# Reading a minibinder interface on a sulfite reductase subunit

A proline sits in the loop just beyond one of the target's helices, its ring offering a small nonpolar surface to a binder. The target was the beta (hemoprotein) subunit of an alphaproteobacterial sulfite reductase, possibly just one domain, and the binder was a 68-residue minibinder.

Target sequence: MKVITANRLIDGEVVFQGENGAWVELIGEARLLEGKDAVAEALALAAKSVASREIVDPYDIEIKDENGKRVPERLREKIRAAGPTTHPALGKQARA

Starting binder: SKREELERIFDEFLEKLKDEDIKKFLKKKRESDYLDEIMGWIARGLKKGMSYEETGRDLAEFLKEAEQ

Modelled complex:
């Protein structure tokens, strides 16, 4: 299972591709992609967001279910998705 | 090089931390292949108004859990 992640151009925030090409901060709201064709379609859609200068550097990442929560598989992607976490009202993935 | 610049900025961040245990733990990450992502966390924390100490503690606590 994969999702598309990027950085929002205006503020540098880590974002994920949601439904209808919208970009969301919460990985739990991201569009789930299964298989190479779905990923290729999603990356093509993300390229439009690059062209419109909404985001930069879109790429796909592997995710897993960890105790009912959607988390990235690789540590570097966990760091991007999770933090910082000390402000629960502002903490990205704590609102799941 | 870009790596050397990243390490220099990270070292500057570490010098501002008071908690020696956190500083010692984070110093080990200087050689990691995810230092760029660590610096991203720090930058986003500071931008949100977190202090250096808050940001370092938050990051260290996350990494200790995530690496176990």
């Amino acid at each position: 299972m994969k999702v598309i992640t990027a950085n929002r151009l205006i503020d540098g925030e880590v974002v994920f591709q949601g439904e209808n090409g919208a970009w969301v901060e919460l990985i739990g709201e991201a569009r789930l992609l299964e298989g190479k064709d779905a990923v290729a379609e999603a990356l093509a859609l993300a390229a439009k967001s690059v062209a419109s200068r909404e985001i930069v550097d879109p790429y796909d990442i592997e995710i897993k279910d960890e105790n009912g929560k959607r988390v990235p598989e690789r540590l570097r992607e966990k760091i991007r998705a999770a933090g910082p976490t000390t402000h629960p009202a502002l903490g990205k993935q704590a609102r799941a | 090089s870009k790596r050397e610049e990243l390490e220099r900025i990270f070292d500057e961040f570490l010098e501002k931390l008071k908690d020696e245990d956190i500083k010692k733990f984070l110093k080990k990450k200087r050689e990691s292949d995810y230092l760029d992502e660590i610096m991203g966390w720090i930058a986003r924390g500071l931008k949100k108004g977190m202090s250096y100490e808050e940001t370092g503690r938050d990051l260290a606590e996350f990494l200790k859990e995530a690496e176990q």

All structures and outcomes here came from computer prediction, and real binding may differ. The proline is the target's P84, which follows a helical stretch containing L75, R76 and I79 and lies near the target's D11, E13 and V14. Each variant carried two binder mutations and was compared with the reference, the best design up to that point.

## The edges of the site

The first variant combined K47->E and A66->L. Binder K47 had hydrogen-bonded to the backbone of target D11, while A66 grazed target L75. Predicted binding after these mutations was much weaker. No reliable pose emerged, so the new contacts could not be read, though a glutamate near D11 would plausibly be repelled.

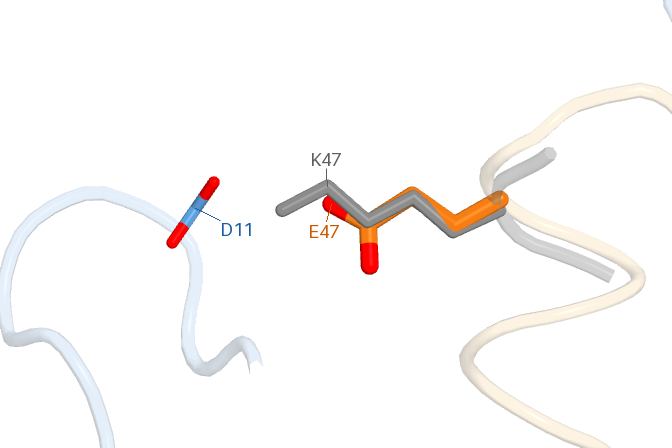
K47->E beside D11, with the old side chain gray, the new one orange and target residues blue. Dashes in these pictures mark polar contacts in a single prediction; the discussion ignores those that don't recur across predictions.

Next came D33->E and D58->E. Binder D33 had made a salt bridge and a backbone hydrogen bond with target R76, and D58 had hydrogen-bonded to target T85. This variant's affinity was estimated to be lower than the reference's. E58 packed against P84 and T85 and still bonded to the T85 backbone, but E33 made no lasting contact. The longer side chain probably placed its charge poorly for R76.

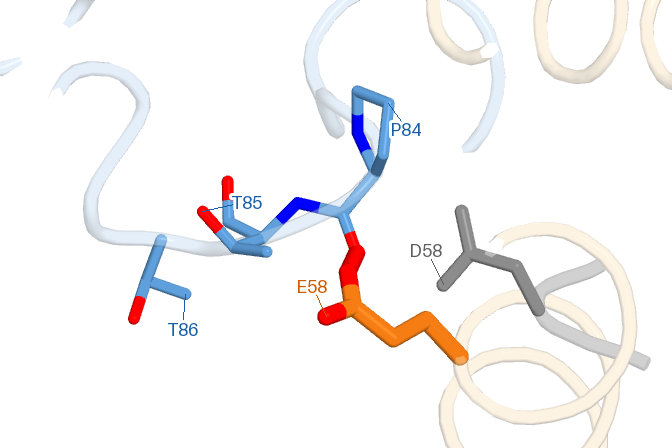
D58->E beside target P84, T85 and T86.

## The proline loop and the helix before it

D58->E was then paired with M50->L, replacing a binder loop methionine that had rested on target P84. Following these mutations, the target was predicted to be bound better than by the reference. L50 only brushed P84 and T85, while E58 packed on both and hydrogen-bonded to the backbone and side chain of T85. With D33 intact, the added packing may have paid off, although the leucine's share was unknown. This variant became the reference.

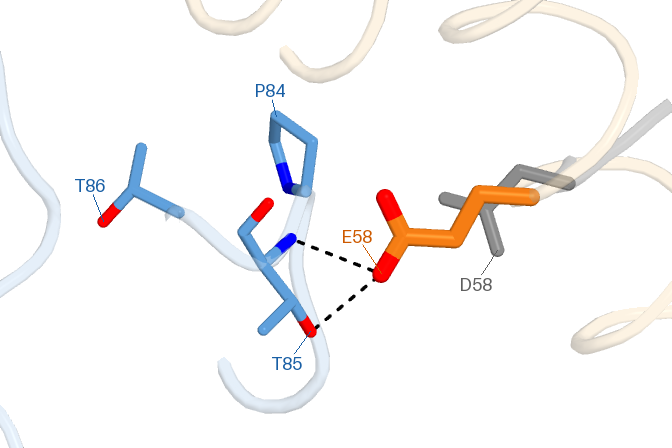
D58->E with target P84, T85 and T86.

E37->S and E58->P followed. Binder E37 had lain across target R76, I79 and R80, forming a salt bridge with R76, and E58 had held P84 and T85. With both mutations engineered in, the binder was expected to be a tighter partner. S37 hydrogen-bonded to the R76 backbone and packed on R76 and I79, while binder D36 took up the salt bridge. P58 packed on target P88. A small serine may have let the helices settle together, and proline offered a rigid nonpolar contact, but neither was tested alone. Both were carried forward in the new reference.

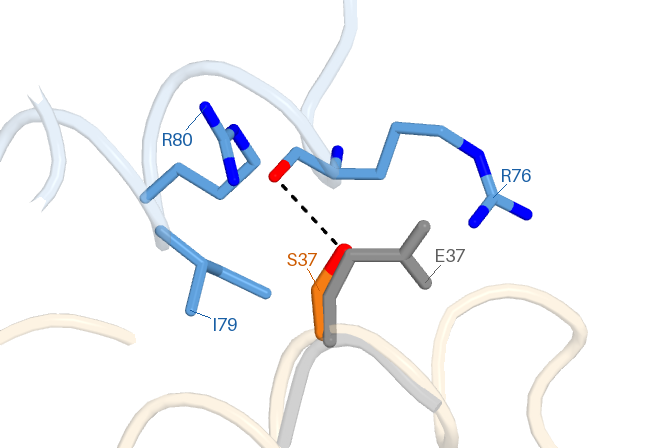
E37->S facing target R76, I79 and R80.

P58->E, which replaced the ring resting on target P88, came with A66->N at the fringe near target L75. The binder bearing them was modelled as engaging the target less tightly than the reference. E58 packed along P84, T85 and T86 and bonded to the loop's backbone, N66 merely skimmed L75 and K78, and binder K48 left P84. Those hydrogen bonds may not have repaid the cost of stripping water from a carboxylate.

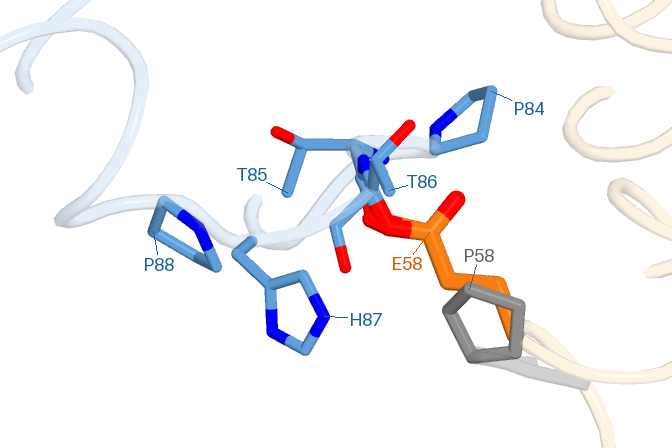
P58->E along the target loop from P84 to P88.

## Across from the target's strand

K48->Y and A66->Y introduced two aromatic rings. Binder K48 had formed a salt bridge with target E13 and leaned on P84, whereas A66 hardly reached L75. Binding was computed to be far weaker. Y48 hydrogen-bonded to E13 and packed on P84 and G91, and Y66 packed on L75 and K78. Binder R44 turned to E13, abandoning target V14 and G83, and that rearrangement may have outweighed the new packing.

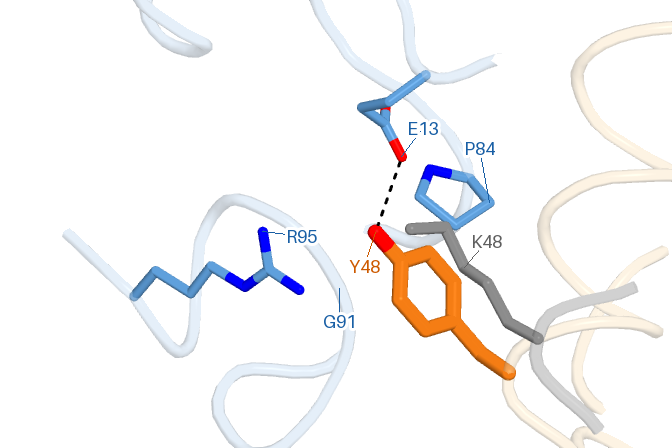
K48->Y among target E13, P84, G91 and R95.

In the reference, binder R44 packed on target V14 and P84 and hydrogen-bonded to the G83 backbone, despite the like charge of target R80 nearby. R44->W was tried with K48->R, which altered the partner of target E13. Estimated affinity fell far below the reference's. W44 bonded to E13 and packed on P84, R48 just reached G91, and binder K47 and P58 lost their packing. Keeping a positive charge at 48 had not preserved the salt bridge, perhaps because the tryptophan intruded.

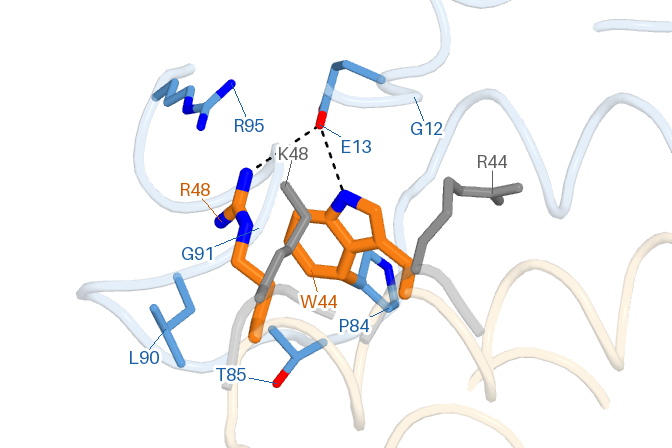
R44->W and K48->R near target E13, P84 and G91.

## The binder's fourth helix and its neighbours

P58->F and F62->L changed the binder residues lying on target P88 and on target K78, I79 and A82, respectively. The target was predicted to be bound less well than by the reference. F58 reached Q93 and A94 instead, L62 kept I79 and A82 but missed K78, and binder W41 slipped off A82. Leucine probably covered this helical face less completely than the aromatic ring.

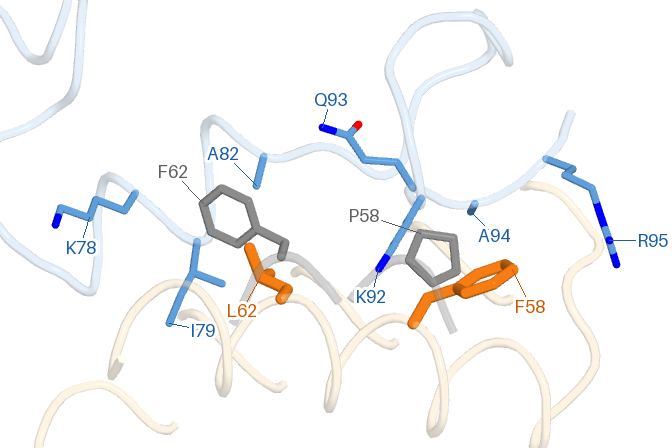
F62->L and P58->F with target K78, I79, A82, Q93 and A94.

P58->V again replaced the contact with target P88, while E67->M changed a residue scarcely touching target L75. The model made this binder a much looser partner. V58 still packed on P88, and M67 stayed marginal, so the contacts did not explain the drop.

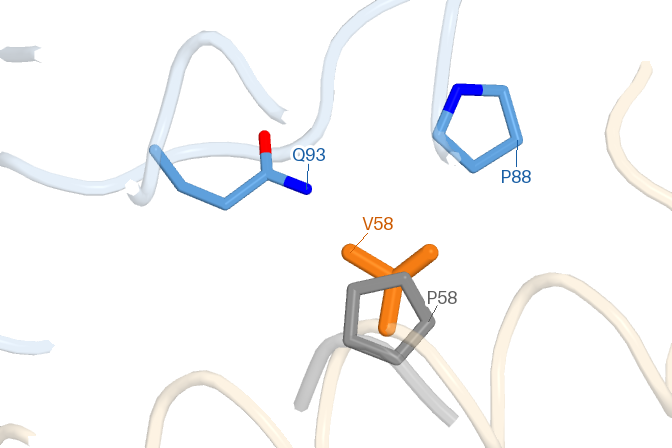
P58->V beside target P88 and Q93.

L50->N and P58->N put amides where the binder had brushed target P84 to T86 and packed on P88. This binder was expected to engage the target far less tightly. N58 packed along the loop and bonded to the T85 and T86 backbone, while N50 only grazed T86. Binder R44 switched its hydrogen bond from G83 to R80, and K47 left D11. Polar replacements may have unsettled the binder's own packing.

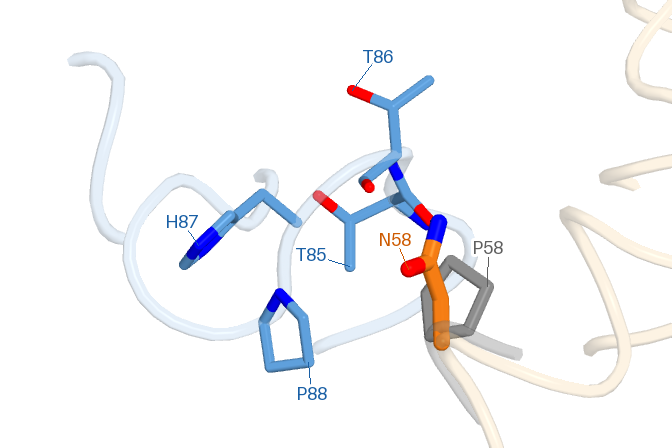
P58->N against target T85, T86, H87 and P88.

G45->Q added a side chain where the binder had only just met target P84, and P58->S removed the ring on P88. Predicted binding was much weaker. Q45 packed on P84, but binder W41 lost G83 and P84, R44 lost V14, and S58 found no stable partner. Glycine had probably left room for the loop to approach W41.

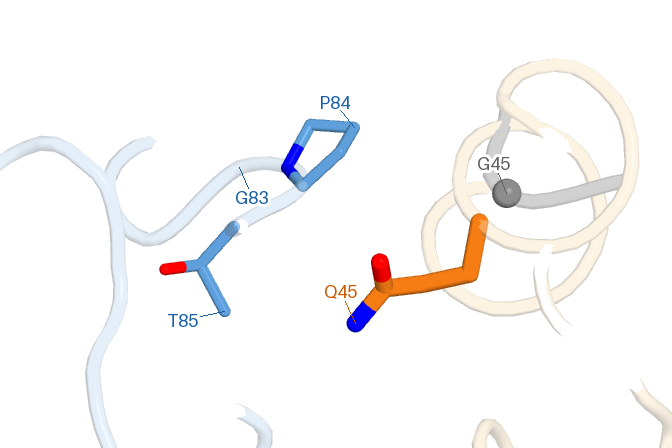
G45->Q beside target G83, P84 and T85.

## Around the target's helix-to-loop turn

R44->K shortened the residue spanning target V14, G83 and P84, and A66->M extended the one near target L75. Affinity was estimated to be far lower than the reference's. M66 packed on L75, but K44 retained only P84, and binder K47 and K48 lost their packing on D11 and P84. Arginine's reach and broad hydrogen-bonding head seemed to matter beyond its charge.

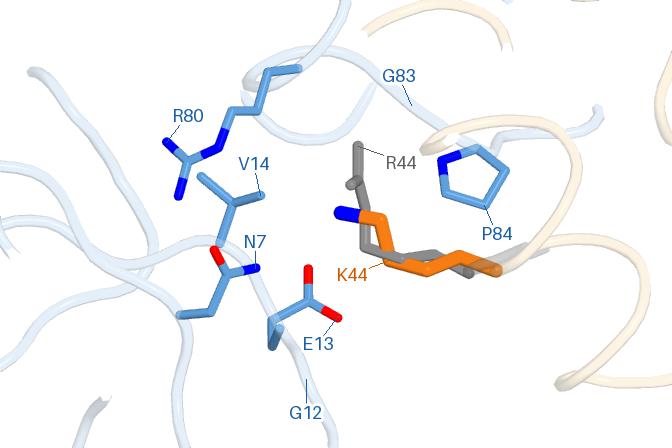
R44->K among target E13, V14, R80, G83 and P84.

W41->F and F62->E altered two binder aromatics: W41 had covered target I79, A82, G83 and P84, and F62 had covered K78, I79 and A82. The target was predicted to be bound far worse. The model could not place the binder with confidence. Shrinking one ring and replacing the other with a charge likely disrupted the hydrophobic centre, though the two effects could not be separated.

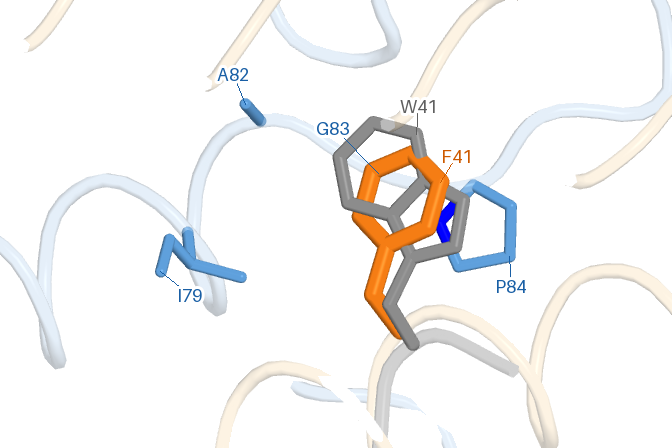
W41->F laid onto the reference's pose, with target I79, A82, G83 and P84.

L50->M and P58->D restored starting residues in place of a light touch on the target loop and the packing on P88. The resulting binder was expected to be a looser partner than the reference. M50 packed on P84 and T85, and D58 bonded to the T85 backbone and touched P88, but binder K48 left P84. Since S37 remained, this supported a benefit from L50 and P58 taken together.

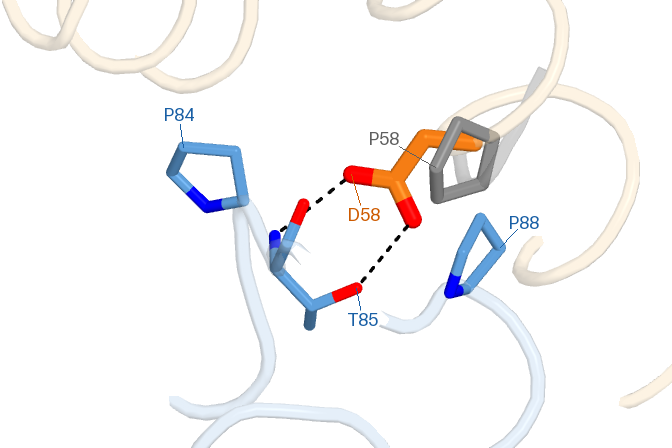
P58->D near target P84, T85 and P88.

## The two ends of the binder's third helix

K47->R changed the binder residue packed on target D11, and P58->L the one on P88. The binder bearing both was computed to hold the target less tightly. R47 kept the packing and added a hydrogen bond to the D11 backbone, whereas L58 only skimmed T85. Losing the proline and its contact seemed the likelier cost.

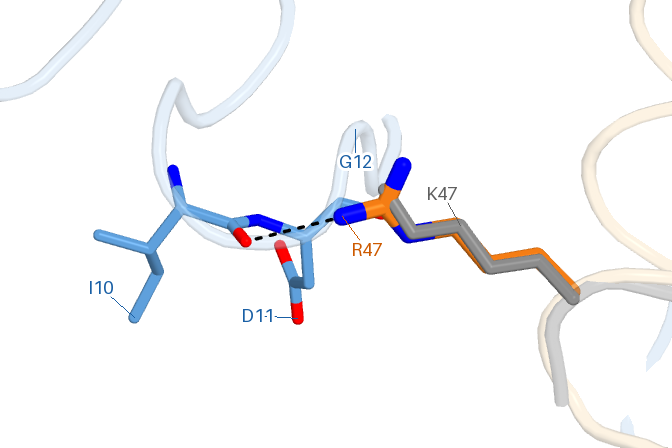
K47->R beside target I10, D11 and G12.

S37->L was combined with E67->V. Binder S37 had bonded to the target R76 backbone and packed on R76 and I79, while E67 barely met L75. Modelled binding was much weaker. L37 packed on R76, I79 and R80, and V67 on L75, but the hydrogen bond vanished, binder Y34 lost R76 and W41 lost I79. The branched leucine probably wedged its neighbours away.

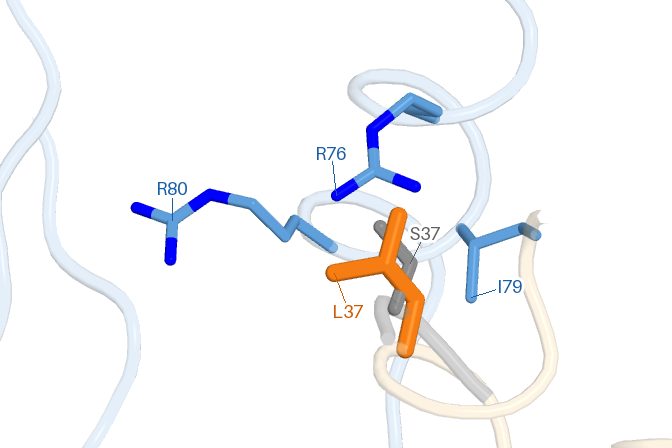
S37->L against target R76, I79 and R80.

K47->E returned with E67->A, at positions that had packed on target D11 and grazed target L75. Estimated affinity was lower than the reference's. Neither new residue kept a consistent contact. As in the first variant, an acid facing D11 was a plausible liability.

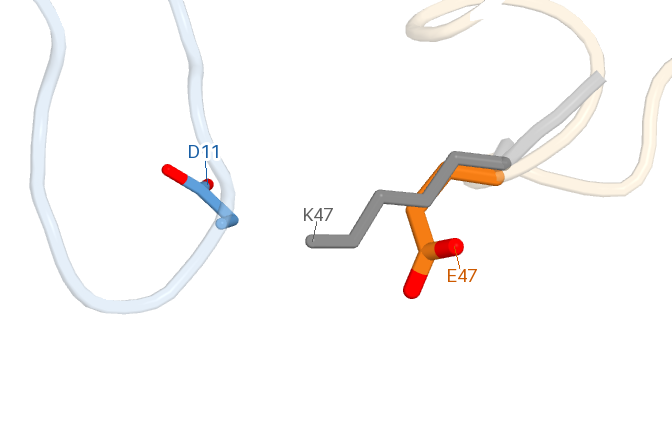
K47->E near target D11.

Y34->L replaced the binder ring lying on target L75, R76 and I79, alongside K47->R opposite D11. The target was predicted to be bound less well than by the reference. L34 touched the same residues and R47 bonded to the D11 backbone, but binder S37 lost its packing on R76 and moved its hydrogen bond from that residue's backbone to its side chain. Tyrosine's broad face may have supported the earlier arrangement.

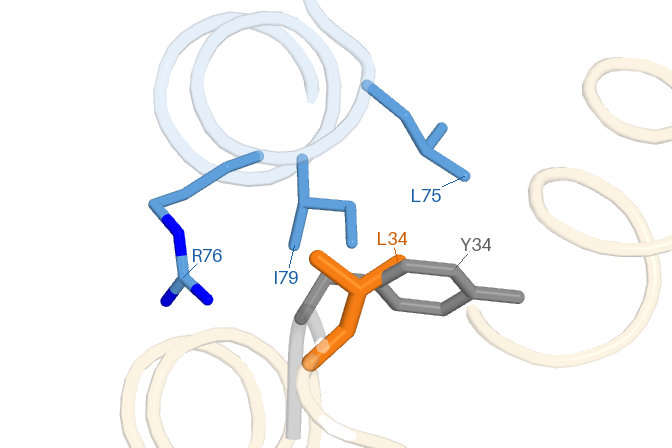
Y34->L on target L75, R76 and I79.

R44->S and K48->Y replaced the binder's links to target V14, G83, P84 and E13. With these mutations, the binder was expected to be a far looser partner. The pose shifted: S44 bonded to E13 and packed on P84, Y48 moved to target E25, G91 and K92, and P58 left P88. The two long basic side chains had probably helped set the binder's position.

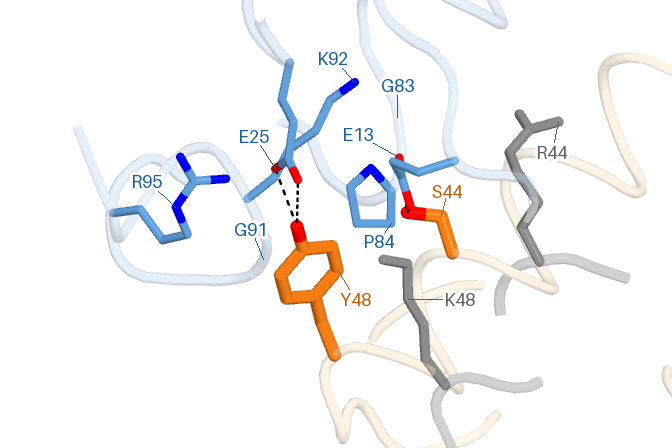
R44->S and K48->Y with target E13, E25, P84, G91 and K92.

## What this target wants

The best design was the fourth variant, which differed from the start by E37->S, M50->L and D58->P. It had a confidently modelled interface and far better predicted binding than the starting binder.

Best binder: SKREELERIFDEFLEKLKDEDIKKFLKKKRESDYLDSIMGWIARGLKKGLSYEETGRPLAEFLKEAEQ

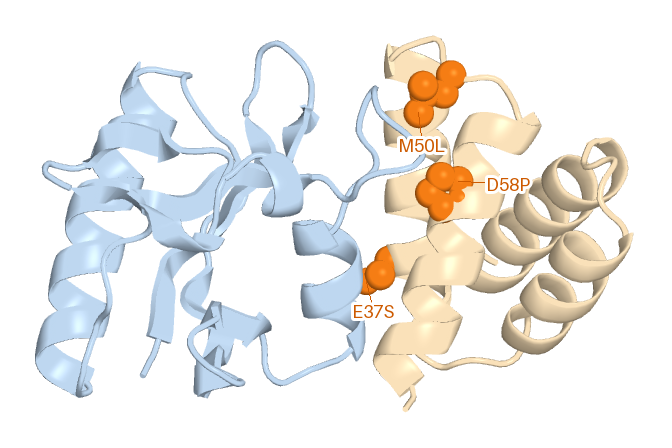
The whole complex, with the target pale blue, the binder pale orange and side chains that differ from the start as orange spheres.

Because mutations came in pairs, preferences at single positions remained inferences. The predictions favored a hydrophobic centre of binder Y34, W41, F62 and L63 around target I79, with W41 extending to P84. Beside it, they favored aspartates at binder 33 and 36 and a small serine at 37, all addressing target R76.

Toward the target's strand and loop, they favored arginine at binder 44 for V14 and G83, lysine at 47 for D11 and lysine at 48 for E13. Glycine at 45 left room for the loop, and leucine at 50 accompanied a proline at 58 that rested on target P88.

The predictions argued against smaller or charged replacements for the central aromatics, an acid at binder 47, bulky branching at 37, a long side chain at 45 and any of the tested substitutes for R44, K48 or P58. No variant that changed binder 66 or 67 improved on its reference. Overall, they favored preserving the central fit over adding contacts that displaced it.